# Reading a nanobody interface, swap by swap

The starting design is a 119-residue nanobody that sits across helices and nearby loops of its target, a ribbon-helix-helix domain-containing protein from Acetobacter. All structures and outcomes here are computed predictions, untested by experiment.

Target sequence: MSSHLRKRSLILSGHDTSVALEPDFWDVLEEMADACQQPLPVLVARVDAERLPPRSLASALRVHALNWLRKQVNATTDDKAEPHSTKNI

Starting design: EVQLVESGGGVVQPGGSLRLSCAASGFPIPLDDMSWVRQAPGKGPEWVSSIYSGGGRTLYADSVKGRFTISRDNSKNTLYLQMNSLRPEDTALYYCAKESIDTQRLDYSSQGTLVTVSS

The predicted pose of the binder on its target:
Amino acid sequence: MSSHLRKRSLILSGHDTSVALEPDFWDVLEEMADACQQPLPVLVARVDAERLPPRSLASALRVHALNWLRKQVNATTDDKAEPHSTKNI
Amino acid sequence: EVQLVESGGGVVQPGGSLRLSCAASGFPIPLDDMSWVRQAPGKGPEWVSSIYSGGGRTLYADSVKGRFTISRDNSKNTLYLQMNSLRPEDTALYYCAKESIDTQRLDYSSQGTLVTVSS
Repeated sequence: MSSHLRKRSLILSGHDTSVALEPDFWDVLEEMADACQQPLPVLVARVDAERLPPRSLASALRVHALNWLRKQVNATTDDKAEPHSTKNI
Repeated sequence: EVQLVESGGGVVQPGGSLRLSCAASGFPIPLDDMSWVRQAPGKGPEWVSSIYSGGGRTLYADSVKGRFTISRDNSKNTLYLQMNSLRPEDTALYYCAKESIDTQRLDYSSQGTLVTVSS
């Protein structure tokens, strides 16, 4: 395991799963979980349940953290162009 | 199983108010971006409002800004849309939806709740 990665073991769908992410991503995911008032393992399990193969859980978690941070940066503006078009409805 | 059940629709006069509810089960509502989408008769779906995960920022379509307020109550796992100063053009079937984490695709309930604004 790379020295730049932190490994965590989690129980996902009844199986031990090991995920290695850079510490900064764990920090953001922990901040997200706290903001949602949910345990970090619950957040990870949710991302795992909704990710689409072949995307790895580590990749899905990094993207999830990135998207959340991007939304926080935009929170400093009141102006909102319609950020969601009607998607697959 | 993820389920979203809308309620609170009805018939109201122009200028009136309604509060829509969306009870969620199968996931904790703060983990996901949530949206209200409406569909007027004979038209395609129209995004109305969103609230980002983690108690996040709220967003509104220009047509409803200042009149509608999206919120959620985490203890009841329920999303709300407070609609004030209603107009006939707000008449539609209203759906709540969550954004799929990986595809960013909106999921929705099959029923929706009908809002009719007329004299």

Numbering is sequential along each chain, with no antibody scheme. The binder's first loop lays L31 near target L43 and D32 against target R46. Its second loop meets target W68 and K71, while its third brings I101 and D102 to the target stretch from R46 to R55. The framework meets the target's C-terminal tail. Each trial alters the best design so far, called the parent.

## 1. L to S at position 31

Binder L31 rests against target C36, Q38, L43 and R46. Does a swap to serine affect binding?

It seems to: predicted binding weakens, and the parent stays. The variant has no reliable pose, but serine is probably too small and polar for this partly greasy patch.

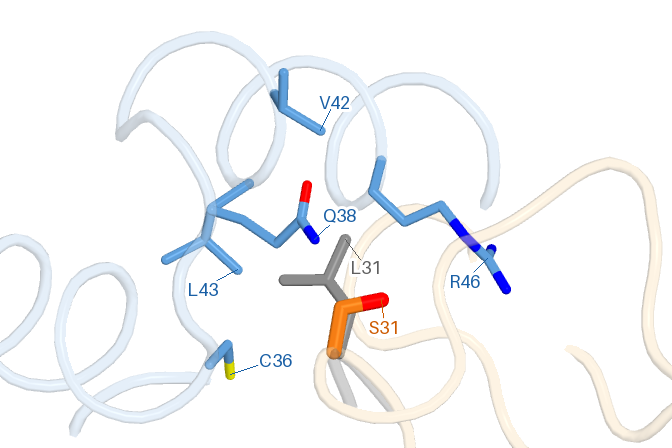
L to S at position 31, laid onto the parent's pose, with the old side chain gray, the new one orange and target C36, Q38, V42, L43 and R46 blue. These views use one predicted model apiece and draw its polar contacts as dashes; the text goes by what most predictions agree on, which may be fewer bonds.

## 2. Y to D at position 52, E to Y at position 99

Binder Y52 lies against target K71, and binder E99 grazes target H84. Do aspartate and tyrosine, respectively, leave affinity intact?

No, predicted affinity drops, and neither swap is kept. With two changes and no dependable pose, the cause remains open.

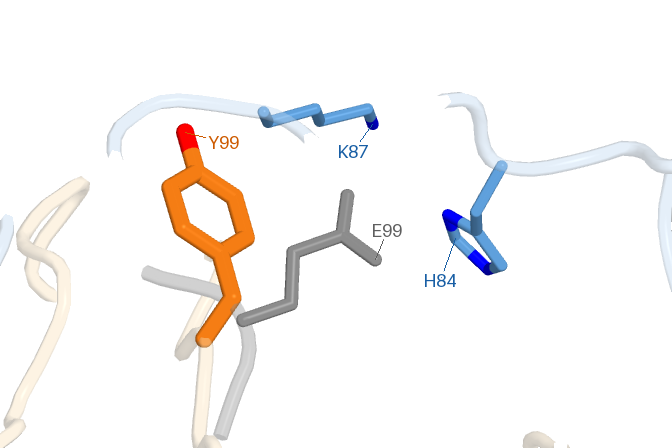
E to Y at position 99, laid onto the parent's pose, with target H84 and K87.

## 3. D to Y at position 32

Binder D32 forms a salt bridge with target R46 but sits near the like charge of target E50. With tyrosine here, does binding go down?

No, predicted binding goes up, and this variant becomes the parent. Y32 hydrogen-bonds to both target residues and leans on E50. Nearby, binder L31 gains target V42, and binder P28 replaces F27 against target R46, while binder D102 loses its packing on target L52. A neutral ring likely suits this spot because it engages both charges and repels neither.

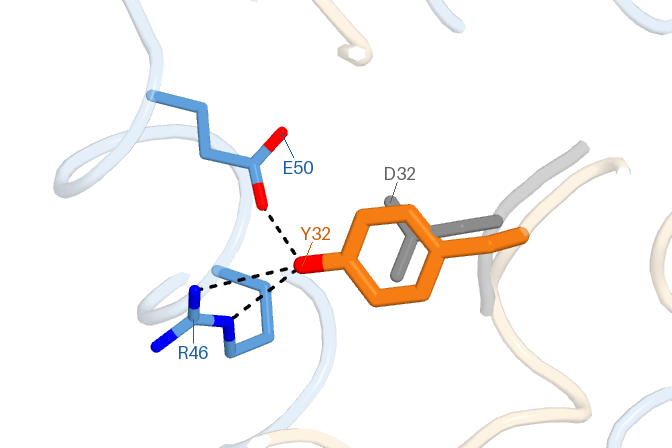
D to Y at position 32, with target R46 and E50.

## 4. Y to D at position 32, R to A at position 105

Binder Y32 hydrogen-bonds to target R46 and E50, while binder R105 has no lasting target contact. What follows from swapping them for aspartate and alanine?

Predicted binding is greatly reduced, so the parent stands. The variant cannot be placed reliably. Undoing the previous gain probably hurts, though the alanine may contribute too.

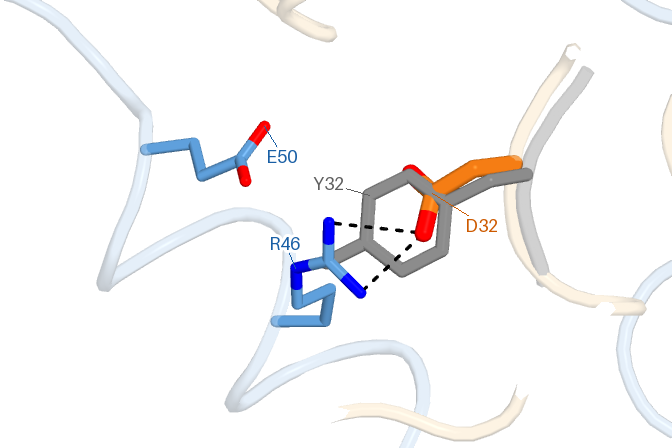
Y to D at position 32, with target R46 and E50.

## 5. Q to G at position 104

Binder Q104 only brushes target N67. Does a swap to glycine affect binding?

It doesn't appear to in the prediction, and the parent keeps Q104. Glycine makes no stable contact, suggesting that the glutamine side chain adds little here.

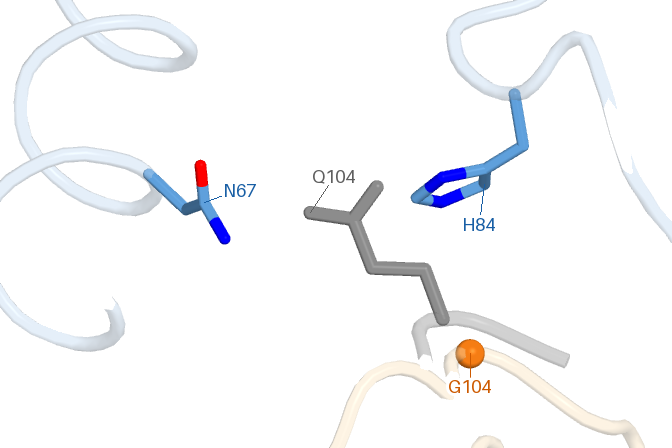
Q to G at position 104, with target N67 and H84.

## 6. D to E at position 102

Binder D102 lies against target R51 and R55, forming a salt bridge with the latter and a hydrogen bond to the backbone of target L52. Does glutamate leave affinity where it is?

No, predicted affinity actually increases, and E102 joins the parent. It keeps those interactions and takes over from binder T103 in packing against target L52. The extra methylene may let the same charge reach its partners more comfortably.

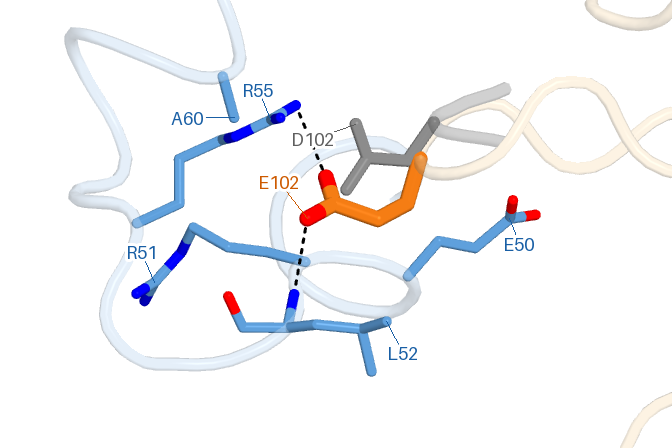
D to E at position 102, with target R51, L52 and R55.

## 7. P to I at position 28, E to D at position 102

Binder P28 touches target Q38 and R46, and binder E102 engages target R51, L52 and R55. With isoleucine and aspartate in their places, does binding go down?

Yes, predicted binding drops sharply, and both swaps are discarded. I28 retains only target Q38. Binder L31, V37 and E99 also lose their respective contacts with target V42, I89 and K71. D102 keeps all the glutamate's partners, so these alone do not explain the preference at that position. The shorter acid and the loss of proline's stiffness may both matter.

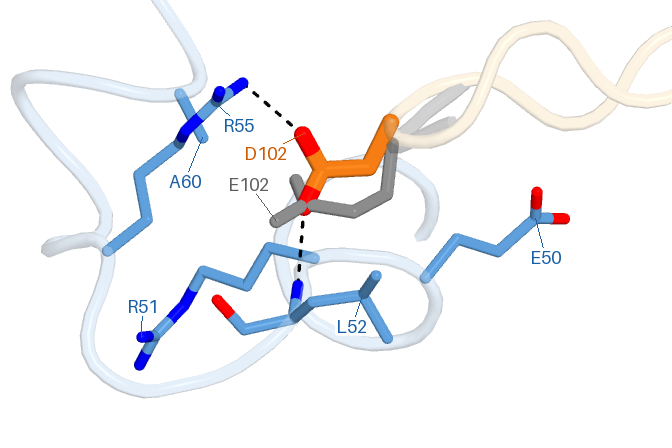
E to D at position 102, with target R51, L52 and R55.

## 8. Y to L at position 108

Binder Y108 rests on target I89, at the tip of the tail. What does a swap to leucine mean for binding?

Predicted binding is essentially unaltered, and the parent stays. L108 has no steady partner, but binder Y95 picks up target I89, which may compensate. Binder D107 also comes near the like charge of target E50.

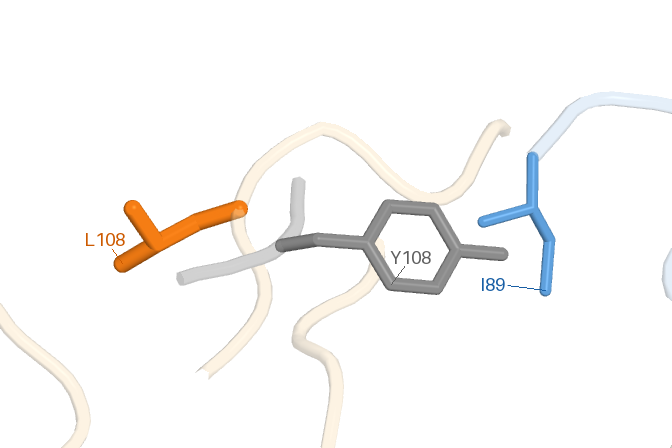
Y to L at position 108, with target I89.

## 9. S to N at position 35

Binder S35 makes no consistent contact with the target. Does asparagine here affect binding?

Apparently not: computed binding is about the same, and the swap is not kept. N35 just skims target H84. The salt bridge from binder E99 to target K71 disappears, which suggests it is dispensable in this setting.

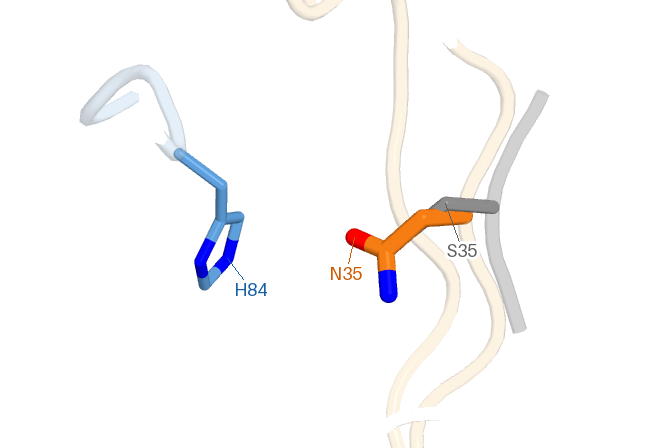
S to N at position 35, with target H84.

## 10. I to E at position 101

Binder I101 nestles among target R46, V47, E50 and H64, with a backbone hydrogen bond to E50. Does glutamate leave affinity intact?

No, predicted affinity falls steeply, and the parent keeps I101. No trustworthy pose emerges. The swap probably removes hydrophobic packing while forcing a negative charge next to target E50.

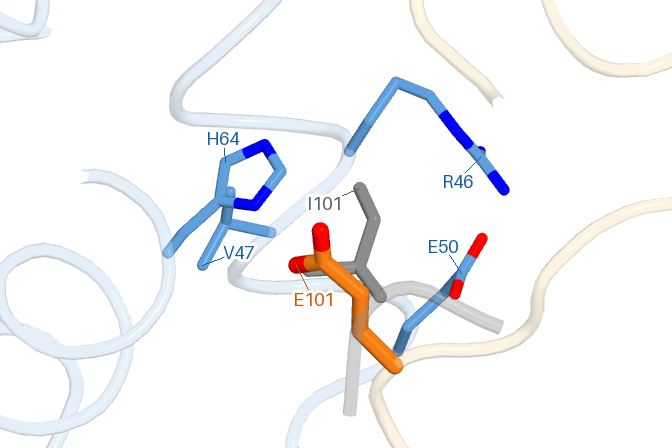
I to E at position 101, laid onto the parent's pose, with target R46, V47, E50 and H64.

## 11. Y to D at position 32, S to D at position 53

Binder Y32 lies against target R46 and E50 and hydrogen-bonds to both, while binder S53 grazes target C36 and W68. With aspartate at both positions, does binding go down?

Yes, predicted binding drops a long way, and the parent stands. D53 hydrogen-bonds to target W68 and Q72. D32 regains its salt bridge with target R46, along with its unfavorable closeness to target E50. Binder K98 now sits near the like charge of target R46, and binder P28 loses its packing. The new bonds seem unable to offset the repulsion and lost packing, though D53's own effect is unknown.

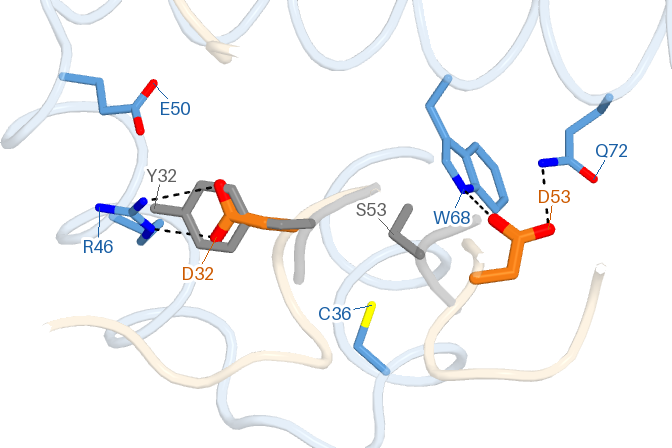
Y to D at position 32 and S to D at position 53, with target C36, R46, E50, W68 and Q72.

## 12. L to D at position 31

Binder L31 now fits against target C36, Q38, V42, L43 and R46. What is the consequence of putting aspartate there?

Predicted binding is much reduced, so L31 stays. The pose is uncertain, but burying a charge beside valine and leucine is likely costly, even with an arginine nearby. Together with the serine result, this points to a need for hydrophobic bulk.

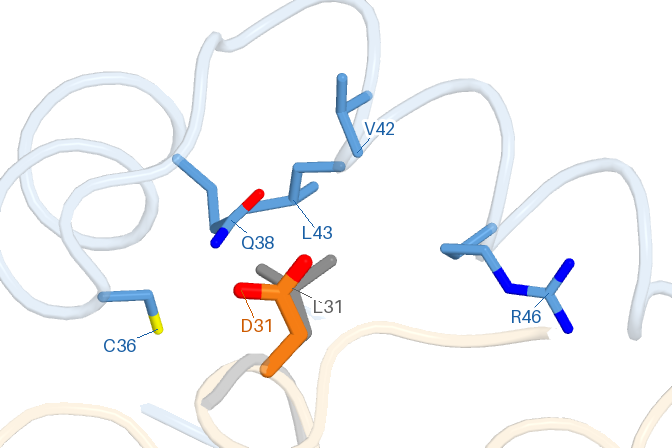
L to D at position 31, laid onto the parent's pose, with target C36, Q38, V42, L43 and R46.

## 13. Y to S at position 32

Binder Y32 spans target R46 and E50. Does serine, which keeps a hydroxyl but has no ring, affect binding?

It seems to: modelled binding weakens, and tyrosine remains. S32 holds no steady contact, and binder P28 slips off target R46. Being neutral is apparently not enough, and the ring's reach and surface probably count too.

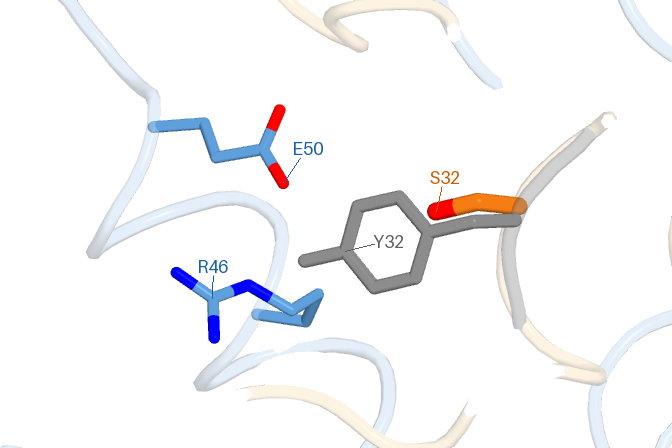
Y to S at position 32, with target R46 and E50.

## 14. S to H at position 35, R to V at position 57

Binder S35 has no regular target partner, and binder R57 leans on target A75. Do histidine and valine, respectively, leave affinity unchanged?

No, predicted affinity increases, and both swaps enter the parent. H35 settles against target P83 and T86, while V57 only brushes target Q72 and A75. Binder L59 and E99 gain packing on target P83 and S85, respectively, and binder S53 makes a backbone hydrogen bond to target W68, though binder P28 leaves target Q38. A snugger fit to the tail is a plausible reason, but neither swap is tested alone.

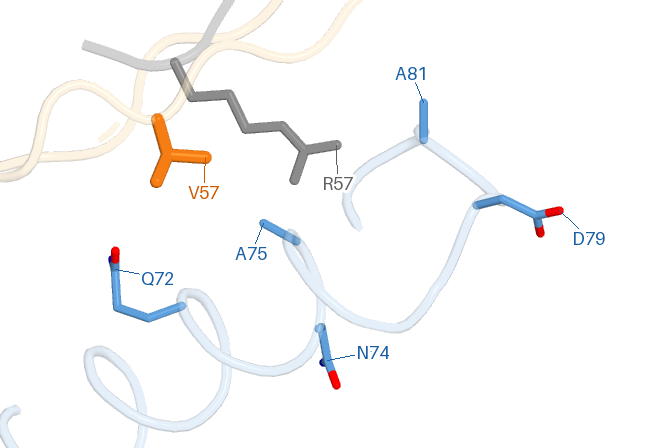
R to V at position 57, with target Q72, N74, A75, D79 and A81.

## 15. L to Q at position 106

Binder L106 sits against target I89. With glutamine here, does binding go down?

Yes, predicted binding drops, and the parent keeps leucine. Q106 finds no lasting partner and the pose shifts. Binder V37 and P45 lose target I89, and binder H35 loses target T86, although binder S53 gains a hydrogen bond to target W68. Leucine may help hold together a hydrophobic seat for the tail.

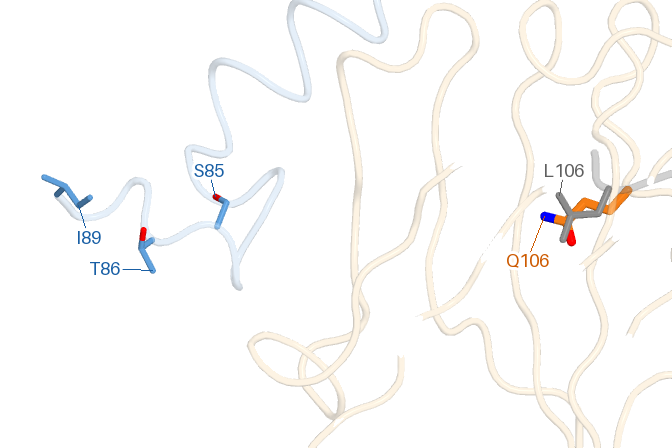
L to Q at position 106, with target S85, T86 and I89.

## 16. Y to T at position 52, G to R at position 54

Binder Y52 lies against target K71 and P83, and binder G54 just reaches target A35 and C36. What do threonine and arginine in their places do to binding?

Predicted binding is greatly reduced, and neither swap carries forward. There is no reliable pose to inspect. Losing the ring, crowding a large side chain into glycine's space, or both could be responsible.

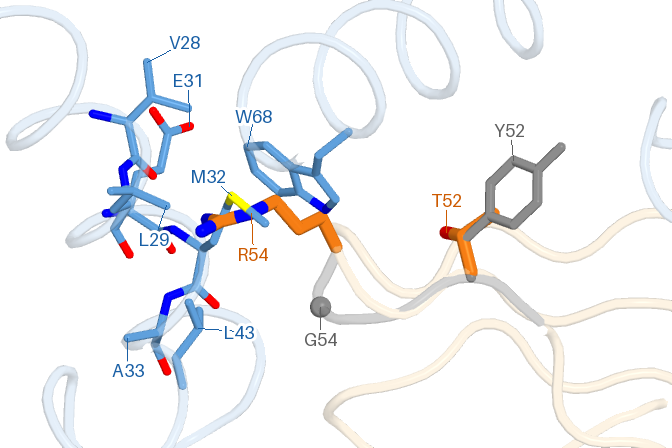
Y to T at position 52 and G to R at position 54, laid onto the parent's pose, with target residues including E31, M32, L43 and W68.

## 17. L to R at position 59, L to V at position 106

Binder L59 rests on target P83, and binder L106 on target I89. Does swapping them for arginine and valine affect binding?

It seems to: predicted binding weakens, and the parent stays. R59 trades its packing for hydrogen bonds to the backbone of target D78 and A81, and binder K65 gains a salt bridge with target D79. V106 still touches target I89. The added polar contacts may not repay the lost hydrophobic surface, but the two swaps cannot be separated.

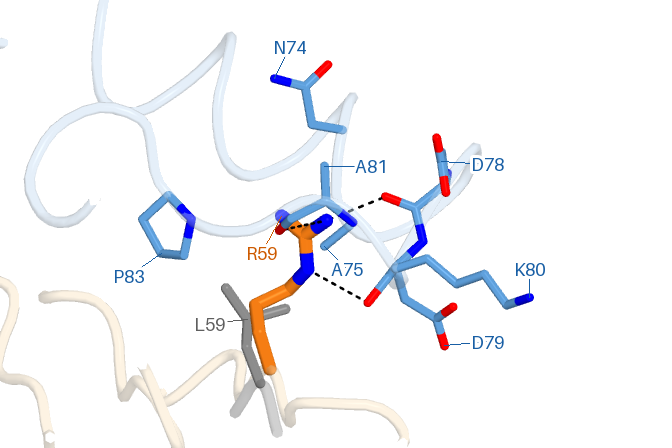
L to R at position 59, with target D78, D79, A81 and P83.

## The best design and what the target wants

The best design comes from trial 14 and is predicted to bind far better than the start, with a confidently modelled interface. It carries D to Y at position 32, S to H at position 35, R to V at position 57 and D to E at position 102.

Final design: EVQLVESGGGVVQPGGSLRLSCAASGFPIPLYDMHWVRQAPGKGPEWVSSIYSGGGVTLYADSVKGRFTISRDNSKNTLYLQMNSLRPEDTALYYCAKESIETQRLDYSSQGTLVTVSS

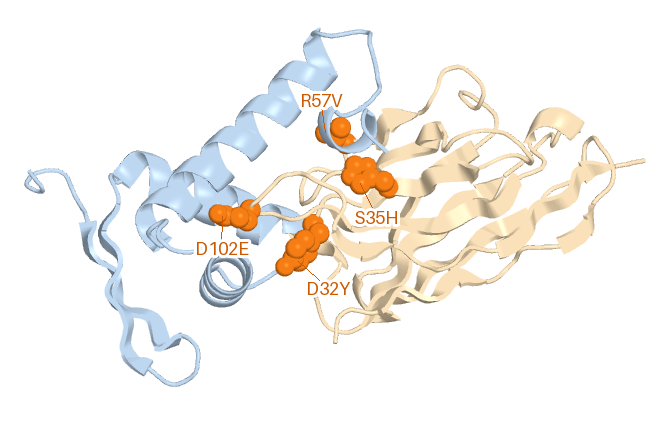
The whole final complex, with the target pale blue, the binder pale orange and side chains that differ from the start as orange spheres.

The predictions favor hydrophobic anchors on the target's helices: binder L31 against target V42 and L43, and binder I101 against target V47 and H64. At binder position 32 they favor tyrosine, neutral and long enough to bridge target R46 and E50. At position 102 they prefer glutamate to aspartate beside target R55.

Along the tail, they favor binder L106 against target I89, and the pairing of binder H35, on target P83 and T86, with V57. Binder P28, Y52 and L59 look worth keeping, though each is changed only alongside another swap. Positions 104 and 108 tolerate the replacements tried.

The changes to avoid, by these predictions, are polar or charged side chains at the hydrophobic anchors, acids beside target E50, and a small residue at position 32. New hydrogen bonds and salt bridges are no assurance of better predicted binding when packing is lost along the way.